Engineer: What surface of the target does the binder cover?

Analyst: It covers a patch of nonpolar strand and loop residues, bordered by exposed backbone and charged side chains, on a YbaK/aminoacyl-tRNA synthetase-associated domain-containing protein from Paenibacillaceae. Nothing here is measured: the structures and all effects on binding are computed.

Engineer: The target sequence is: MDHLRAKLDAQGADYAIIRHEKPIRSAREGAAFFGIEPGQTAPTLIGVTTEGCFALIVPGDCGPIDWDLLKPVLGAETVQMASPAEAETATGSRVGDISLIQAGLPVVLHRGLFRYEAVYGGTGVSGSTLRIRPEDLERAVKVAGYLE

The starting minibinder, 93 residues long, is: MSREELVEKFKELAIELLKKRVGRVSEEDVERALAYAEEYQFDDEDVIEIVKNEDASENQLKQALYALGASGDLDEEFLKEAFKELRKILKEQ

A model of the two together, with the target as the first chain:
Amino acid sequence: MDHLRAKLDAQGADYAIIRHEKPIRSAREGAAFFGIEPGQTAPTLIGVTTEGCFALIVPGDCGPIDWDLLKPVLGAETVQMASPAEAETATGSRVGDISLIQAGLPVVLHRGLFRYEAVYGGTGVSGSTLRIRPEDLERAVKVAGYLE
Amino acid sequence: MSREELVEKFKELAIELLKKRVGRVSEEDVERALAYAEEYQFDDEDVIEIVKNEDASENQLKQALYALGASGDLDEEFLKEAFKELRKILKEQ
Repeated sequence: MDHLRAKLDAQGADYAIIRHEKPIRSAREGAAFFGIEPGQTAPTLIGVTTEGCFALIVPGDCGPIDWDLLKPVLGAETVQMASPAEAETATGSRVGDISLIQAGLPVVLHRGLFRYEAVYGGTGVSGSTLRIRPEDLERAVKVAGYLE
Repeated sequence: MSREELVEKFKELAIELLKKRVGRVSEEDVERALAYAEEYQFDDEDVIEIVKNEDASENQLKQALYALGASGDLDEEFLKEAFKELRKILKEQ
């Protein structure tokens, strides 16, 4: 948490970390709790290529993911969705808590995130949510490409 | 049969098939798969559409399977066979 704040403060990001005693278990639950559009929730999913894992951040209203579309984005012959266990191993976080701010993984951003002034996602820690401008999220991560 | 009841039958069979493959499926493993599927909002209609699709890709089958509470080190052959069994439930409708 302190490392997350330090990184975002250093870049002058427009963000907030919001604590909530009850874990948020879905994009729909998060949208209801924060009184926001479902697309403003921003879950982080993990994918696997032959070169390693990557993070895919999508708006919570995107529906099913067509992982084959990531092949040209990443220049990869194969892209596999990580299992829940693989995602937790790759990130060190429980699914549902995976941080928007990935320090060790390349990140693909779904362009639907940019429809909004702020998106809401994981911090790596249960019971807290990161609200951040999409442009600041983009600057904070190693962008490998965009989806959609 | 309602779509919700249909998906419940898919869940029961998917977990049964997974147990046969790996021996044991804990309640925690099921909850983790379901929680993961909530991240990409995979609803009952999405599951049904994948079950009907004989040409679904491995990633499509994975997404639907996690929404049924089944996960693990599952190869494409298991996924295709599992969904073939699930499709039999549709034909019994």

How do they meet?

Analyst: Mainly through the binder's second and fourth helices and the loop after the second. Each round is compared with the parent, the best design up to that point.

Engineer: What does A35I do, in the second helix?

Analyst: It is predicted to improve binding. Alanine only grazes the target's Arg25, whereas isoleucine rests against both Arg25 and Val95, so the larger nonpolar side chain probably fills spare room. Binder Glu31 also gains a salt bridge to Arg25, while binder Glu28 loses its bridge to target Arg94. A35I joins the parent.

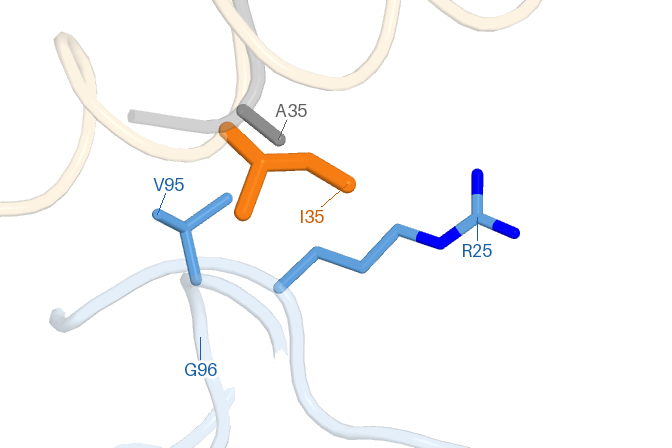
A35I is shown with the old side chain in gray, the new one in orange, and target Arg25, Val95 and Gly96 in blue. Only one of the repeated predictions is pictured each time, with dashes for its possible hydrogen bonds; the text counts only contacts that most of the models share.

Engineer: And E58N, in the fourth helix?

Analyst: Predicted binding is about the same, so the parent stays. Glutamate merely brushes target Gln80, and asparagine makes no lasting contact, which suggests there is little to lose here.

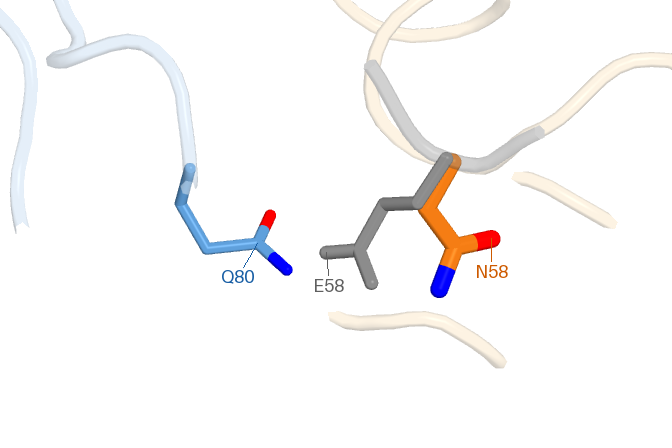
E58N is shown with target Gln80.

Engineer: What about Y36R, in the second helix?

Analyst: That change is predicted to impair binding and is dropped. Tyrosine lies against target Met81, Ser83, Pro84, Ala87 and Val95 and hydrogen-bonds to the backbone of Ala82. Arginine keeps that bond and adds one to the Ser83 backbone, but gives up Met81 and Ala87. Binder Ile35 also loses target Arg25. A flexible, charged chain seems a poor substitute for a ring on this largely nonpolar surface.

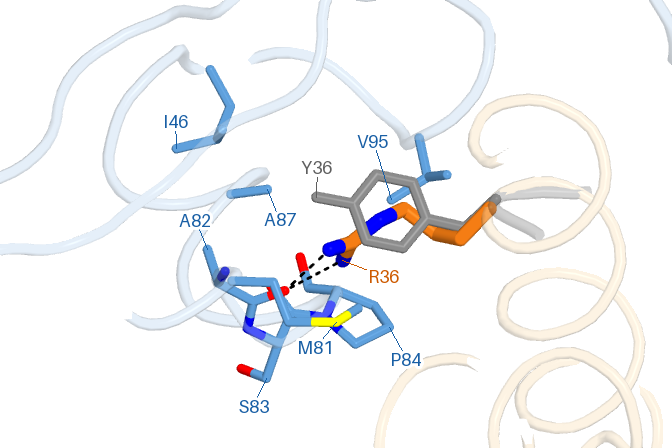
Y36R is shown with target Met81, Ala82, Ser83, Pro84, Ala87 and Val95.

Engineer: How does Q41I fare, in the loop after that helix?

Analyst: The prediction is impaired binding, so glutamine stays. It touches target Gly60 and hydrogen-bonds to its backbone. Isoleucine touches Gly60 too and reaches target Ala27 and Pro38, but its side chain cannot form hydrogen bonds. The added packing apparently does not repay that loss.

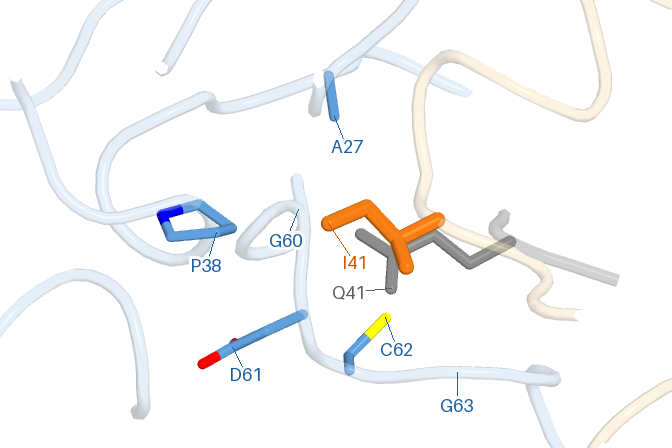
Q41I is shown with target Ala27, Pro38 and Gly60 through Gly63.

Engineer: What happens with E31Y, in the second helix?

Analyst: It is predicted to impair binding severely and is not kept. Glutamate forms a salt bridge with target Arg25, which neutral tyrosine cannot replace. That loss may contribute, but the tyrosine's placement is too uncertain to say what it does instead.

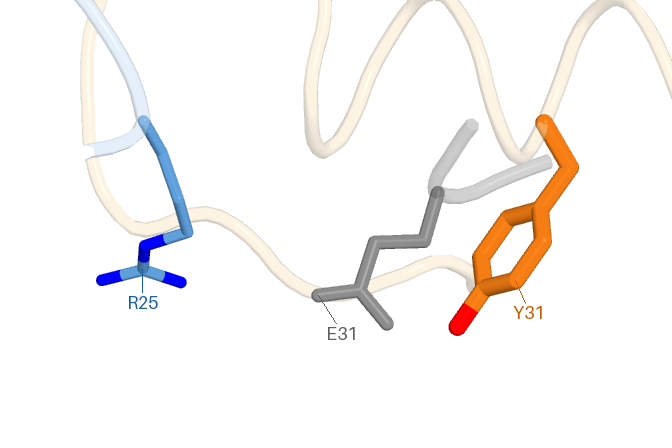
E31Y is shown with target Arg25.

Engineer: And Y36W?

Analyst: Binding is predicted to improve. Tryptophan keeps tyrosine's hydrogen bond to the target's Ala82 backbone and its contacts with Pro84, Ala87 and Val95. It trades target Met81 and Ser83 for Leu45, Ile46 and Ile98. The larger ring system probably reaches hydrophobic surface that neither tyrosine nor arginine covers. Binder Ile35 loses target Arg25, and binder Gln63 loses its bond to the target's Ile65 backbone. The parent now carries A35I+Y36W.

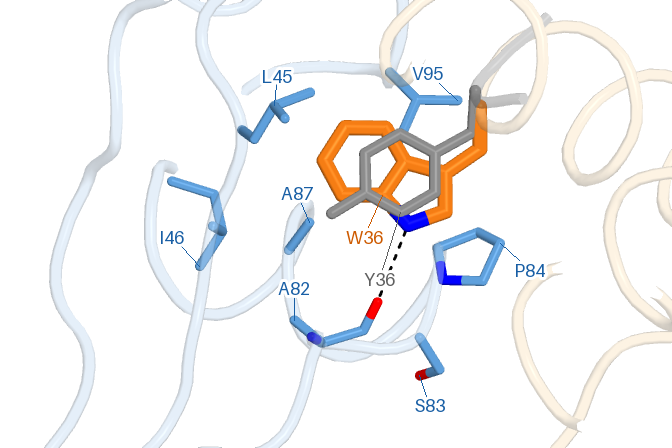
Y36W is shown with target Leu45, Ile46, Ala82, Pro84, Ala87 and Val95.

Engineer: What does A37G do, next door?

Analyst: It is predicted to impair binding, and alanine stays. Neither residue has a stable contact with the target, and binder Tyr40 and Lys62 even gain some, so the contacts do not explain this. Glycine's flexibility may destabilize the second helix.

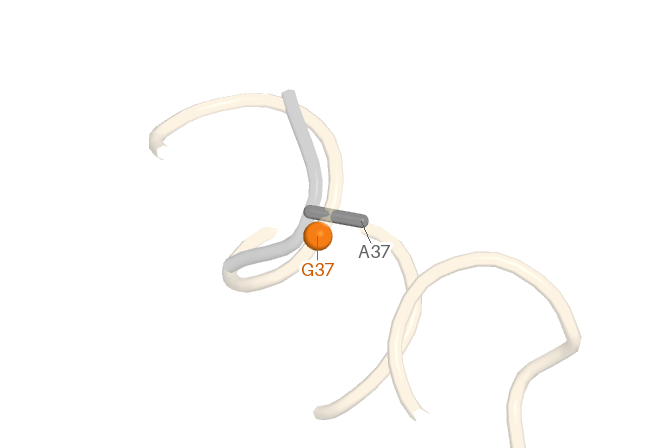
A37G is shown with no target residue near enough to draw.

Engineer: How about Q41F+D46W+E58L+K62Q, spanning the loop and the third and fourth helices?

Analyst: Together they are predicted to impair binding, and none is kept. In this parent, binder Gln41 hydrogen-bonds to the backbone of target Pro59, Cys62 and Gly63. Phenylalanine replaces those bonds with wider packing that includes target Ala27, Pro43 and Val58. Binder Trp46 leans on target Pro64, which aspartate only skims. The binder's Leu58 and Gln62 hold no steady contact, so Lys62's hydrogen bond to target Gln80 is gone, and binder Asn59 loses its bond to the target's Met81 backbone. Lost hydrogen bonds are a plausible cause, as with Q41I, but no single change can be blamed.

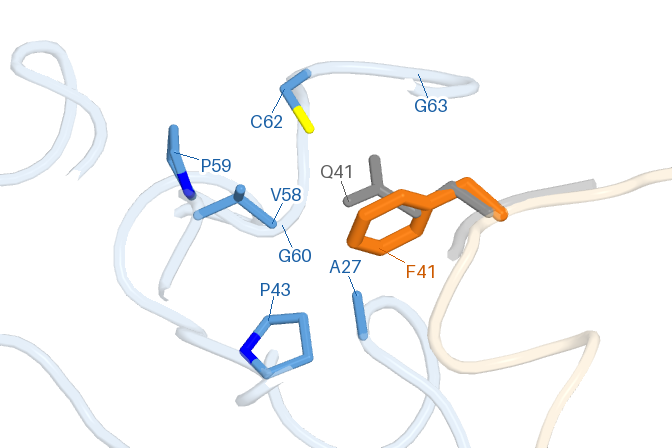
Q41F is shown with target Ala27, Pro43, Val58, Pro59, Gly60, Cys62 and Gly63.

Engineer: What about F42M, in the same loop?

Analyst: It leaves predicted binding essentially unchanged, and the parent stands. Both side chains sit against target Pro64, which seems to accept either nonpolar partner. Binder Trp36 picks up target Met81 without evident benefit.

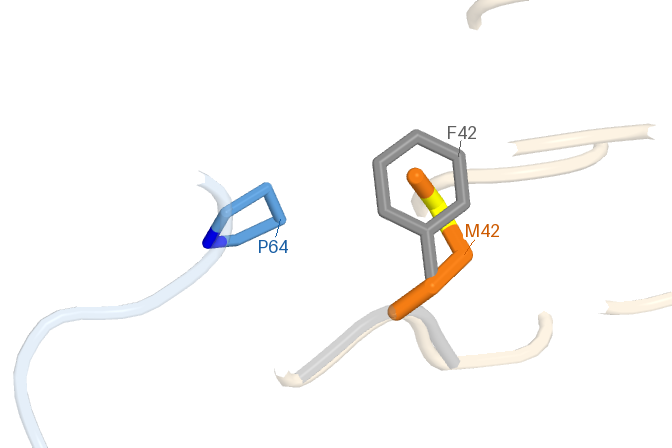
F42M is shown with target Pro64.

Engineer: And I35V?

Analyst: No real difference in binding is predicted, so isoleucine remains. Both residues contact target Val95. Given the gain over alanine earlier, a branched nonpolar side chain that reaches Val95 appears sufficient.

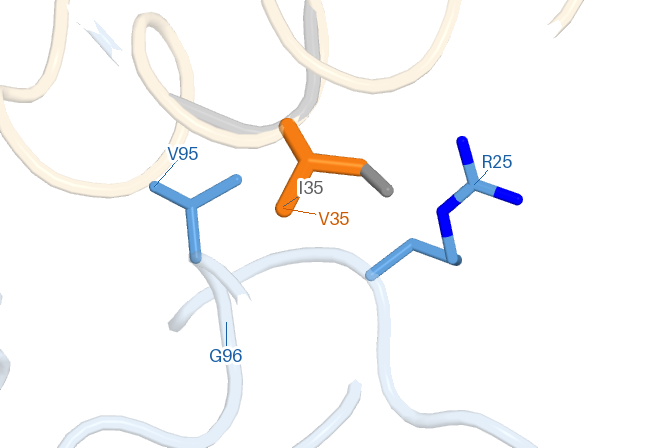
I35V is shown with target Arg25, Val95 and Gly96.

Engineer: What comes of R32F+E38K+E39I+Y66F, in the second and fourth helices?

Analyst: This set is predicted to impair binding greatly and is discarded. Binder Phe32 touches target Pro84 and Arg94 but lacks arginine's salt bridge to Glu88. Binder Ile39 meets target Arg25, Val95 and Gly96, giving up glutamate's contact with Pro43 and hydrogen bond to the Gly96 backbone. Binder Lys38 still touches target Ser26, and binder Phe66 keeps target Met81 and Pro84 but not Ser83. Meanwhile, binder Trp36 loses target Leu45 and Ile46, and binder Ile35 shifts from Val95 to Arg25. Both the lost polar bonds and the disturbed packing could matter, though this round cannot separate the changes.

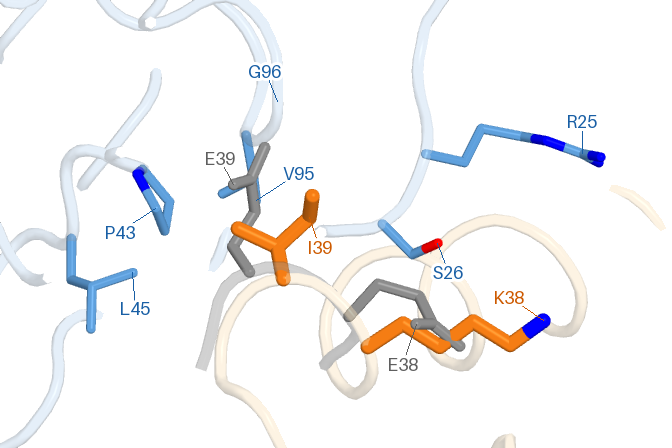
E39I+E38K is shown with target Arg25, Ser26, Pro43, Leu45, Val95 and Gly96.

Engineer: What does R32M do by itself?

Analyst: Predicted binding holds about level, and the parent is retained. Methionine keeps arginine's packing against target Glu88 and Val95 and adds Pro84, without the salt bridge to Glu88. Either that bridge is worth little or the new packing offsets it.

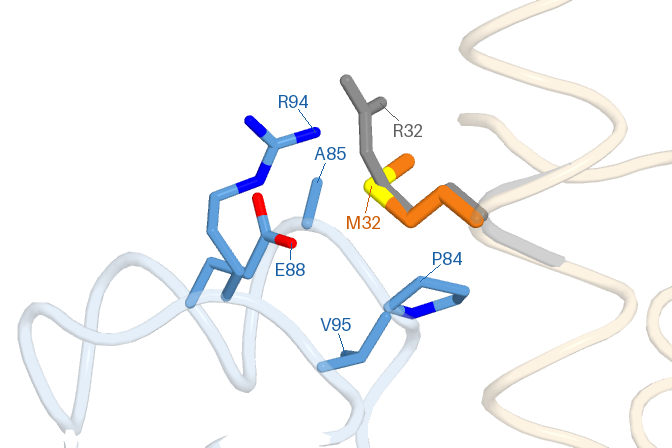
R32M is shown with target Pro84, Glu88, Arg94 and Val95.

Engineer: And A33M, one position along?

Analyst: It is predicted to impair binding sharply, so alanine stays. Alanine scarcely reaches target Pro84, while methionine presses against it. But binder Arg32 loses its packing with target Glu88, binder Ile35 with Val95, and binder Trp36 with Leu45. Despite some new contacts elsewhere, the extra bulk may shift the helix out of its close fit.

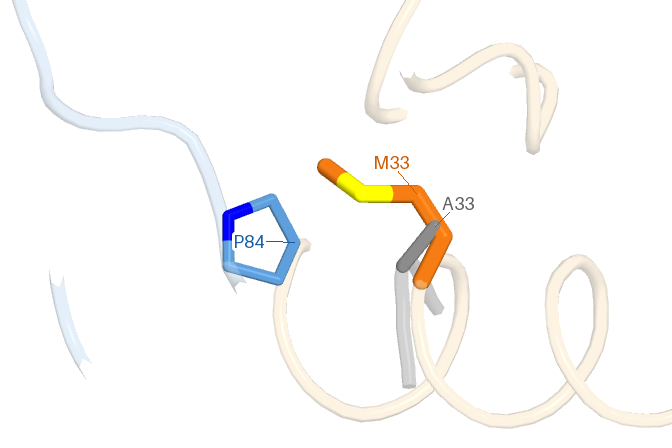
A33M is shown with target Pro84.

Engineer: How does R32H compare with the parent?

Analyst: Binding is expected to be much the same, and arginine remains. Histidine replaces the salt bridge with hydrogen bonds to target Glu88 and Arg94 and still touches Val95. Along with methionine, it suggests a tolerant position.

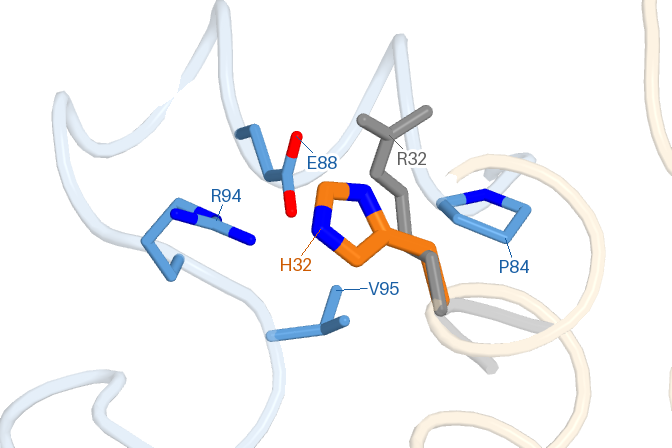
R32H is shown with target Pro84, Glu88, Arg94 and Val95.

Engineer: What about K19R+W36Y+A37G+E39Q, in the first and second helices?

Analyst: The combination is predicted to impair binding heavily and is set aside. Binder positions 19 and 37 have no steady target contact before or after. Going back to Tyr36 forfeits target Leu45, Ile46 and Ile98, while binder Gln39 keeps target Pro43 but loses the bond to the Gly96 backbone. Earlier rounds favor tryptophan at 36 and alanine at 37, so those changes probably contribute, but their shares are unknown.

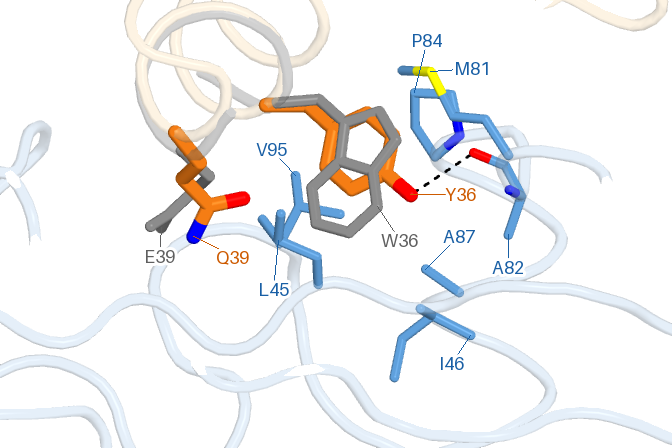
W36Y+E39Q is shown with target Leu45, Ile46, Met81, Ala82, Pro84, Ala87 and Val95.

Engineer: And R21K+Y40A+F42M+E49K, spread from the first helix to the third?

Analyst: This set is predicted to improve binding and is carried forward. Binder Tyr40 lies against target Leu45 and Met81. Alanine keeps Leu45, and its backbone hydrogen-bonds to that of target Ile65. Binder Met42 retains target Pro64, and binder positions 21 and 49 make no steady contact in either form. Elsewhere, binder Trp36, Gln41 and Asp46 gain packing with target Met81, Cys62 and Pro64 respectively, while binder Arg32 loses packing with target Glu88. A smaller residue at 40 may let the backbones approach. Still, only F42M has a round of its own, with a neutral result, so the credit belongs to the set.

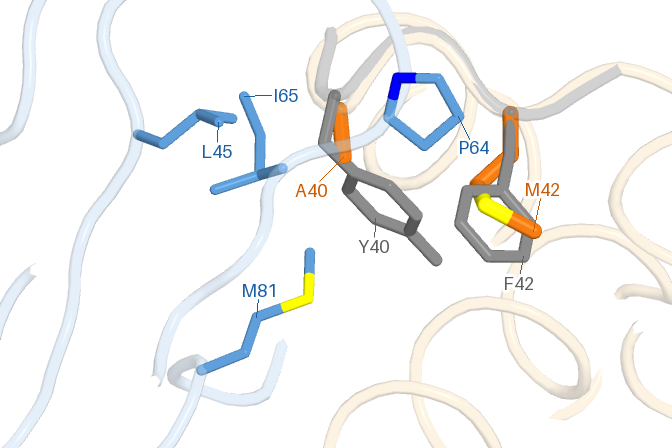
Y40A+F42M is shown with target Leu45, Pro64, Ile65 and Met81.

Engineer: Which design comes out best overall?

Analyst: The one carrying R21K+A35I+Y36W+Y40A+F42M+E49K. It is predicted to bind far better than the start, and its interface is modelled with confidence. Its sequence is: MSREELVEKFKELAIELLKKKVGRVSEEDVERALIWAEEAQMDDEDVIKIVKNEDASENQLKQALYALGASGDLDEEFLKEAFKELRKILKEQ

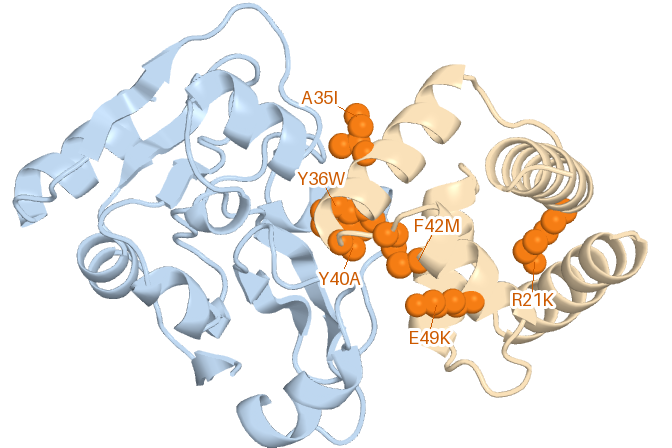
The whole final complex is shown with the target in pale blue, the binder in pale orange, and side chains that differ from the start as orange spheres.

Engineer: So what does this target want from a binder?

Analyst: The predictions favor a second helix with a large aromatic residue, Trp36, reaching target Leu45, Ile46 and Ile98, and isoleucine or valine at 35 against target Val95. Around these they favor polar partners: binder Glu31 for target Arg25, and binder Gln41 for the backbone of the target loop from Pro59 to Gly63. Alanine suits binder positions 33 and 37, and also 40 within the set that introduces it.

In the fourth helix, binder Asn59, Lys62 and Gln63 hydrogen-bond to target backbone, and Tyr66 covers target Met81 and Pro84, though no round isolates their worth. Binder positions 32, 42 and 58 tolerate the single changes tried. The predictions argue against bulk at 33, glycine at 37, arginine at 36, tyrosine at 31, and trading the hydrogen bonds of Gln41 for nonpolar contact.